# An antibody Fv against the charged sheet of an ABM domain

An exposed β-sheet that mixes opposite charges is an awkward surface to bind, because a side chain that pairs with one charge can end up beside another that repels it. The target here, an ABM domain-containing protein from Actinomycetes, presented such a face, with arginines interspersed among acidic and aliphatic residues. All structures and outcomes were computed, by comparing predicted interfaces, and none was measured.

Target sequence: MIRIRGELVCADAAESDAVDHHLPEHAERTRAEPGCLAFEVVPTADPLVWRVDELFRDDDAVGAHRERMDGSAWARATAGIERRYAQVVTEAETG

Starting Fv: VH: QVQLVQSGAEVKKPGASVKVSCKAFGYTFTGYKIHWVRQAPGQGLEWVGWIIPNNGFTNYAQKFQGRVTMTRDTSISTAYMELSRLRSDDTAVYYCAREDLYTWGLDIWGQGTMVTVSS VL: DIQMTQSPSSVSASVGDRVTIACRASESISTFLNWYQQRPGKAPQLLIYAASSLQSGVPSRFSGSGSGTDFTLTINSLQPEDFATYYCQQDSFLPETFGGGTKLEIK

Modelled complex:
Amino acid sequence: MIRIRGELVCADAAESDAVDHHLPEHAERTRAEPGCLAFEVVPTADPLVWRVDELFRDDDAVGAHRERMDGSAWARATAGIERRYAQVVTEAETG
Amino acid sequence: QVQLVQSGAEVKKPGASVKVSCKAFGYTFTGYKIHWVRQAPGQGLEWVGWIIPNNGFTNYAQKFQGRVTMTRDTSISTAYMELSRLRSDDTAVYYCAREDLYTWGLDIWGQGTMVTVSS
Amino acid sequence: DIQMTQSPSSVSASVGDRVTIACRASESISTFLNWYQQRPGKAPQLLIYAASSLQSGVPSRFSGSGSGTDFTLTINSLQPEDFATYYCQQDSFLPETFGGGTKLEIK
């Protein structure tokens, strides 16, 4: 069981609006993945910062999530947004 | 009001099992993780594990793996923790606590359940 | 597992004092650190989440700071009700872990 927690740190309101707009579909599709045990992206007191909580069965499930996300509307809409994760930084955590 | 109400104190012999209940009021039970945290007399807080009430998934601290079982009954908004093969060092107050969706902190705690294990 | 070390284990202070309590994680936990207050005989109460964010209803004399491995809880101008035990807790990695606690006593 792998927990991944981090932040989406938006540069401006346009990036934050893109998160808000695309999140419902992205969350629904992520929760439908067989290896996804839980998924949340929630706002914070800072309107430019979102907290990400992901729970996966194993590393293969994390990989499947990244593969499904590649080329998605979510990935395109949020591509420029800074990601800060507690785990060791990897390119795969562009998410 | 939002609250968690736990079952009453228990006195057990070594080798027995105990099952503590935690009933949620005033919020949508299936929307929030429930944690279990214990505190031995005069000691600090120790994380036991959590349950996701929506799907029943659990994670336990390694120390309790194989002795603890966390369950829930969503029809009565109640979480349960069962600890088996009790020993004297399991004597503690056992808390349930809700993980808030926004803060992820444990924002609502039950009143605690004292479990005493004595020979 | 992430080890959470609090210091000091206890501190004596007077009403009106400023107190700082430290918490150190054995590995980086970013900002995923919460602080709890526990009065004798009571359940813990959330004070600070996300290292520095004040929980609703908590007085502004409480503040949190830090990221990575080193975190601080500060209480400005202690009040009689602040004499309690304080715990940090990391919620980055499973299993979640608490610090050993810091007991704040009246001098």

Numbering is sequential along each chain. Binder residues carry H: or L: for heavy or light chain, and target residues have no prefix.

In the starting model, H:Trp104 lay across Arg5, Val42, Arg51, Val52 and Asp53. Salt bridges joined H:Glu99 and L:Asp91 to Arg5, L:Glu96 to Arg3, and H:Lys33 to Asp53, while CDR-H2 covered Met1, Leu37 and Leu55.

## The CDR3 loops over the central strands

Against the target, the H:W104P + L:E96S mutant was predicted to perform far worse than the starting design. Proline removed the broad indole from the sheet, and serine removed the carboxylate paired with Arg3. The complex could not be modelled reliably, and the share due to each mutation was unknown.

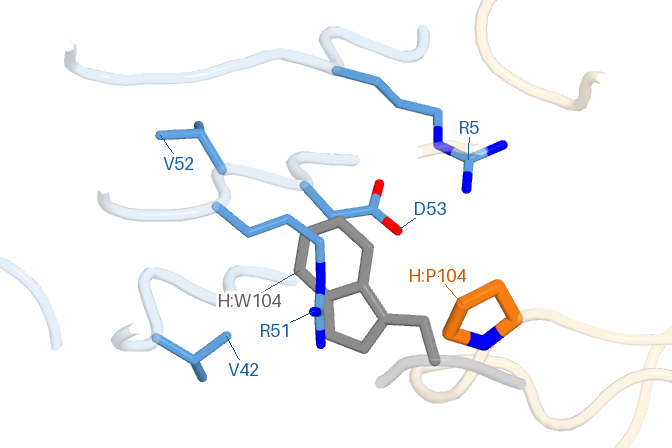
H:W104P beside Arg5, Val42, Arg51, Val52 and Asp53, with the old side chain gray, the new one orange and target residues blue. Only one of the repeated predictions is pictured each time, with dashes for its possible hydrogen bonds; the discussion ignores those that don't recur across predictions.

Swapped into the running best, H:K33H + H:F57L + H:W104Y + L:S92K severely impaired predicted binding. These mutations altered the partner of Asp53, the ring on Leu37 and the central indole, and put a lysine near Arg3 and Arg5. No dependable placement emerged to show which mattered.

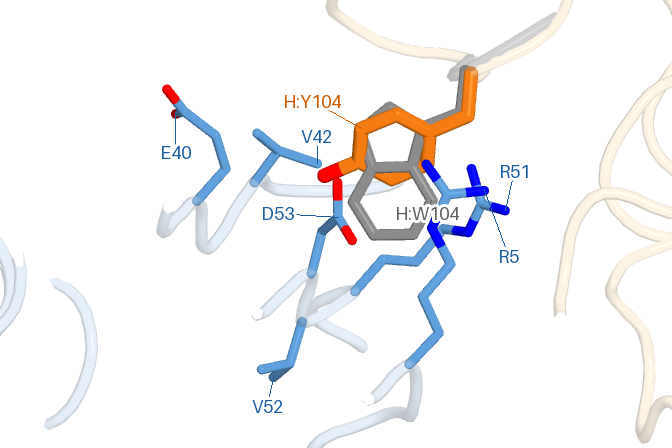
H:W104Y, laid onto the earlier design's pose, near Arg5, Glu40, Arg51 and Asp53.

With H:Y102Q + L:D91T in place, the binder outperformed the running best in the prediction, and both mutations were carried forward. H:Tyr102 had rested on Pro43 and Thr44 and hydrogen-bonded to the Ala45 backbone; glutamine instead bonded to the Pro43 backbone and, through its own main chain, to Arg51. L:Thr91 gave up the Arg5 salt bridge but kept its backbone bonds to Arg3 and Arg5. Fresh packing of L:Phe32 on Glu7 and L:Phe93 on Ala86 may also have helped.

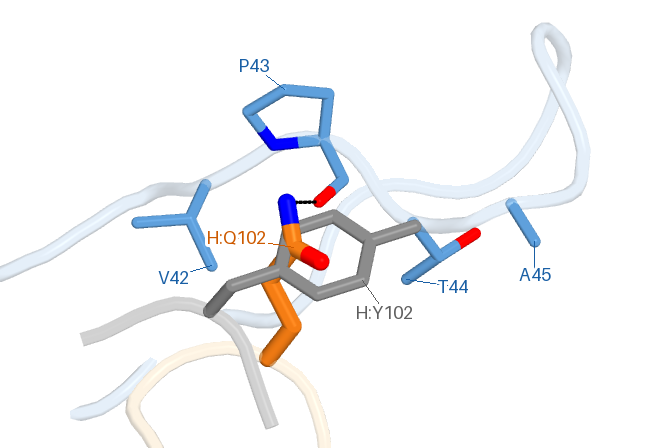
H:Y102Q alongside Val42, Pro43, Thr44 and Ala45.

## Around Met1 and the arginines

Once H:T58I + L:Y49V was present, the binder's hold on the target was expected to loosen. Isoleucine only grazed Met1, as threonine had, while valine lost the tyrosine's marginal contact with Arg51. Such small differences did not readily explain the decline.

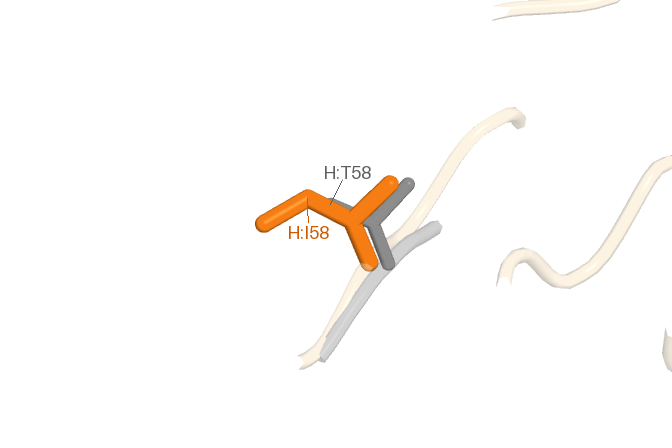
H:T58I, with no target residue close enough to be drawn.

The H:K33R + L:L94G form was computed to perform worse than the running best. Arginine kept the bridge to Asp53 but brought its charge near Arg3 as well as Arg5, and glycine gave up the leucine's packing on Arg3. Backbone bonds from H:Thr103 to Arg51 and L:Thr91 to Arg3 also disappeared. Repulsion and lost contact plausibly outweighed new packing elsewhere, including H:Leu101 on Glu40.

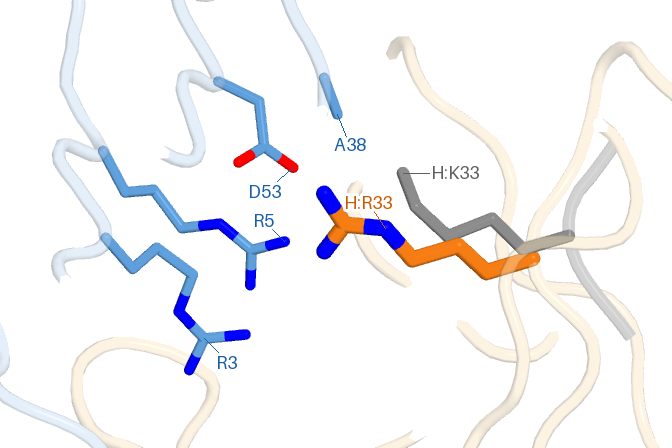
H:K33R among Arg3, Arg5, Ala38 and Asp53.

Introducing H:K33H + H:W104I + L:S28L + L:S92N sharply weakened modelled binding. Both serines had been peripheral, whereas the tryptophan had spanned Arg5, Arg51, Val52 and Asp53. Branched isoleucine probably could not supply that flat surface, although there was no trustworthy complex in which to check.

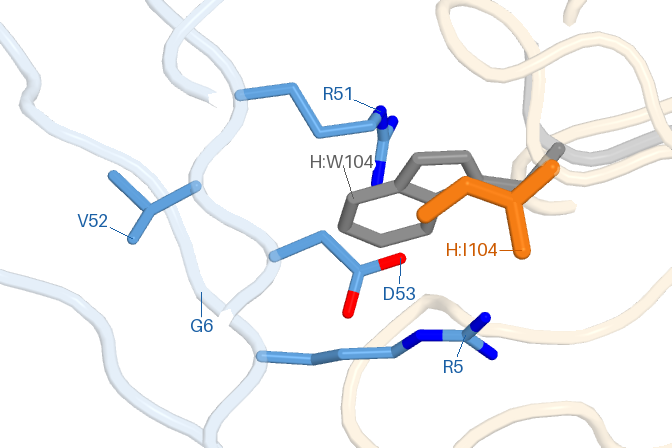
H:W104I against Arg5, Gly6, Arg51, Val52 and Asp53.

Carrying H:K33Y + H:W104Y + L:T91D + L:E96D, the binder fell far short of the running best in the prediction. The mutations shrank the central ring, removed the charge facing Asp53, restored an acid near Arg5 and shortened the one reaching Arg3. The binding geometry was left uncertain, but an aromatic at H:104 was evidently insufficient in this combination.

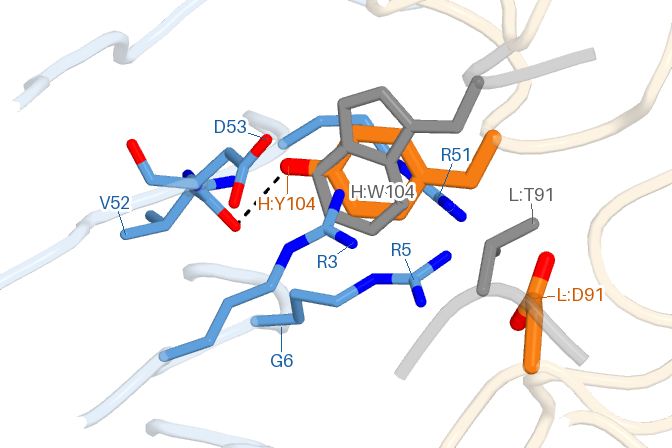
H:W104Y + L:T91D with Arg3, Arg5, Arg51 and Asp53.

With L:A50M + L:L94D present, the predicted grip slackened. Locally both looked reasonable: methionine packed against Arg51, which alanine had scarcely reached, and aspartate added a salt bridge to Arg3 while preserving the packing there. However, the backbone bonds from H:Thr103 to Arg51 and L:Thr91 to Arg3 were lost, and H:Lys33 now sat near Arg3. The new contacts may have come at the expense of the surrounding fit.

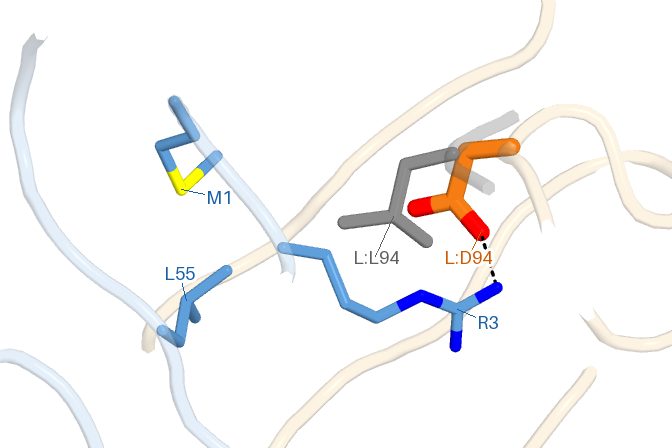
L:L94D near Met1, Arg3 and Leu55.

## Glu40, Asp53 and the hydrophobic patch

Against the target, the H:L101K + L:S92A form was predicted to do better than the running best, and replaced it. Leucine had merely brushed Val42, whereas lysine reached Glu40 and formed a salt bridge. Alanine, like serine, made only glancing contacts around Arg3 and Ala86. The new charge pair seemed the likelier contributor, though it was not isolated, and the gain came despite H:Lys33 drawing near Arg3.

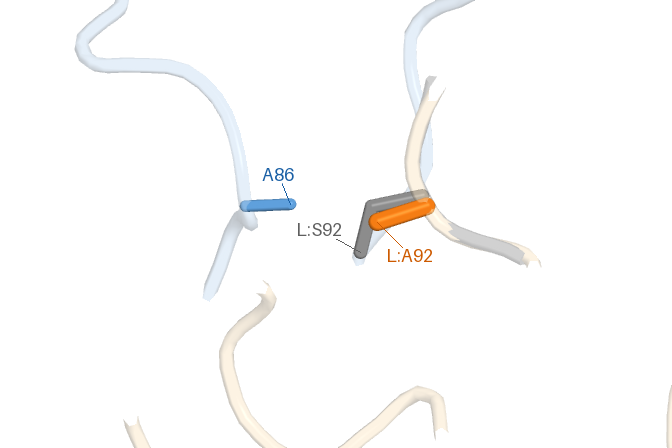
L:S92A next to Ala86.

Swapped into that design, H:K33F + H:T103S + L:S53T + L:E96G boosted computed binding, and all were retained. H:Lys33 had bridged to Asp53 at the price of lying near Arg3 and Arg5; phenylalanine packed on Ala38 and Leu55 with no charge to repel. H:Ser103 kept the backbone bond to Arg51, L:Thr53 stayed clear of the target, and L:Gly96 surrendered the Arg3 bridge.

Nearby, H:Ile52 gained packing on Leu37 and H:Phe57 on Met1, while some contacts lapsed, including H:Trp104 on Val52. Exchanging a conflicted charge for hydrophobic contact was a plausible reason for the gain, but the credit belonged to the whole set.

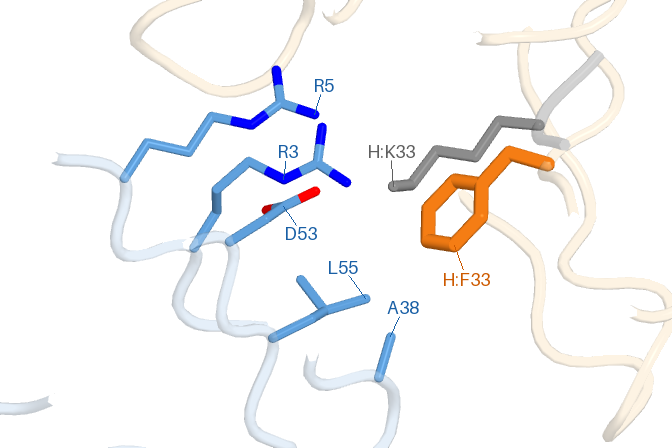
H:K33F surrounded by Arg3, Arg5, Ala38, Asp53 and Leu55.

With H:F57Y + H:K101T in place, the modelled binder underperformed the running best. Tyrosine stayed on Met1 and Leu37 and hydrogen-bonded to Arg57, where phenylalanine had simply packed. Short, neutral threonine lost both the packing and the salt bridge with Glu40, which again suggested that the lysine was useful.

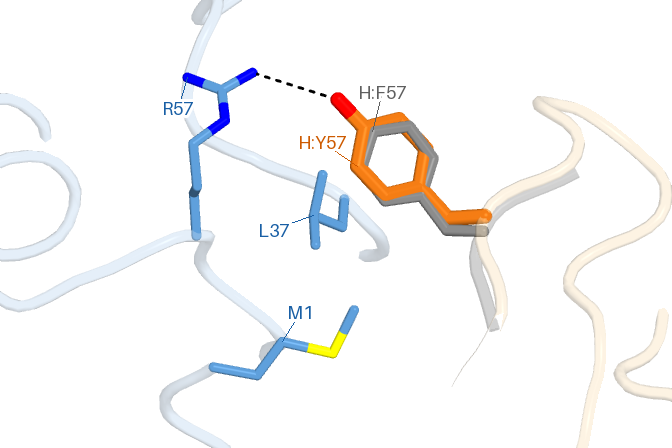
H:F57Y beside Met1, Leu37 and Arg57.

## The surface around Arg5 and Arg51

Given H:W104P + L:T91D, the binder's hold was predicted to loosen. Proline kept contact with Arg51 but lost the tryptophan's packing on Arg5 and Asp53, while aspartate regained the Arg5 salt bridge. Neighbouring contacts shifted too: H:Glu99 picked up Arg3, H:Phe33 left Leu55, and H:Asn55 lost its bond to the Leu37 backbone. The added charge pairs apparently could not cover those losses.

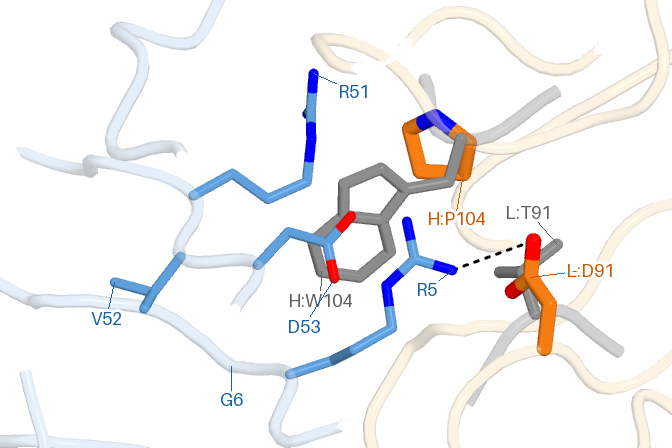
H:W104P + L:T91D facing Arg5, Gly6, Arg51, Val52 and Asp53.

The H:G31L + H:I52N + H:K101L + H:W104F mutant was computed to perform far worse than the running best. H:Gly31 had made no lasting contact, but the other mutations put a polar group by Leu37, removed the charge paired with Glu40 and reduced the central ring. Without a credible model of the complex, each remained a suspect.

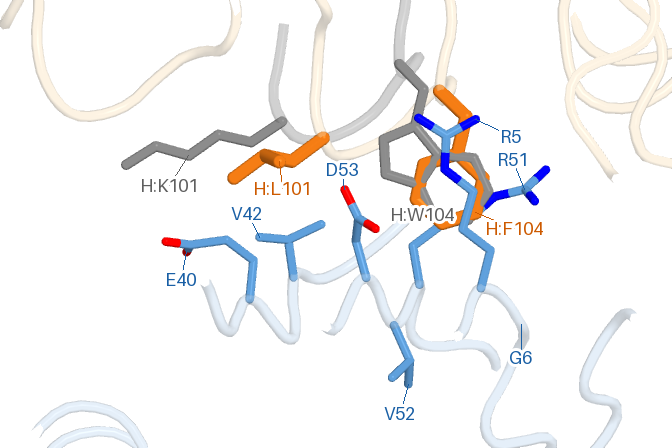
H:W104F + H:K101L near Arg5, Glu40, Val42, Arg51 and Asp53.

Placed in the running best, H:T58M + L:A50Y greatly impaired predicted binding. The original residues had only skimmed Met1 and Arg51, respectively, so lost contacts hardly accounted for it. Larger side chains may have crowded the rim, but the mutant could not be positioned well enough to tell.

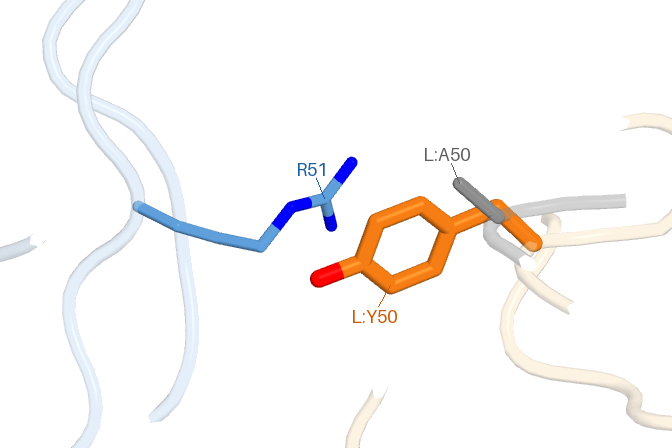
L:A50Y next to Arg51.

With H:W104Q + L:A92G, the binder was predicted to underperform the running best by a wide margin. A flexible amide replaced the indole that had covered Arg5, Arg51 and Asp53, and glycine may have loosened CDR-L3 at a position with little direct contact. No convincing bound arrangement was found to test either explanation.

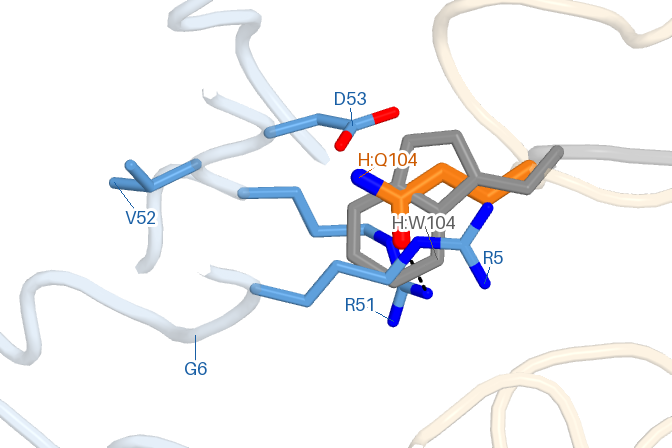
H:W104Q with Arg5, Gly6, Arg51, Val52 and Asp53.

## The interface as a whole

The best design overall carried H:K33F + H:L101K + H:Y102Q + H:T103S + L:S53T + L:D91T + L:S92A + L:E96G. It was predicted to bind far better than the starting Fv, with a confidently modelled interface.

Final Fv: VH: QVQLVQSGAEVKKPGASVKVSCKAFGYTFTGYFIHWVRQAPGQGLEWVGWIIPNNGFTNYAQKFQGRVTMTRDTSISTAYMELSRLRSDDTAVYYCAREDKQSWGLDIWGQGTMVTVSS VL: DIQMTQSPSSVSASVGDRVTIACRASESISTFLNWYQQRPGKAPQLLIYAASTLQSGVPSRFSGSGSGTDFTLTINSLQPEDFATYYCQQTAFLPGTFGGGTKLEIK

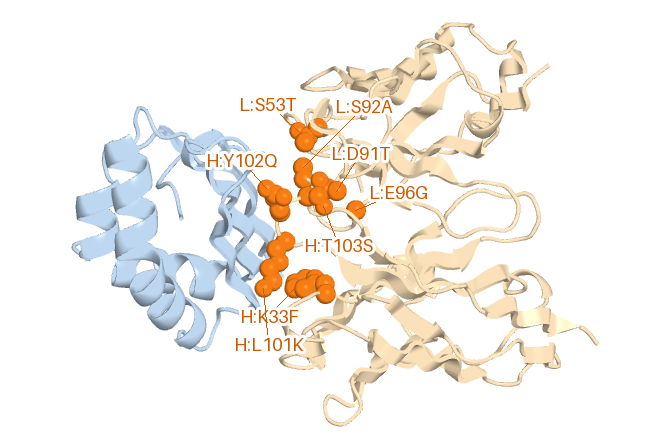
The final complex, with the target pale blue, the binder pale orange and side chains that differ from the start as orange spheres.

The predictions favored tryptophan at H:104, lying across Arg5, Arg51 and Asp53. Every mutant that replaced it lost ground, even with another aromatic, although each also carried other mutations. Around it they favored hydrophobic cover: H:Phe33, H:Trp50, H:Ile52 and H:Phe57 over the patch formed by Met1, Leu37, Ala38 and Leu55, L:Phe32 and L:Phe93 around Ala86, and L:Leu94 against Arg3.

The preferred polar contacts were selective. H:Lys101 paired with Glu40 and the unaltered H:Glu99 with Arg5, while neutral H:Gln102, H:Ser103 and L:Thr91 held Arg51 or Arg5 through their backbones. More salt bridges did not necessarily mean better predicted binding. With the caveat that mutations were always tested in groups, the predictions argued against a smaller residue at H:104, positive charge at H:33 beside the arginines, extra bulk at H:58 or L:50, and giving up either the leucine at L:94 or the lysine that reached Glu40.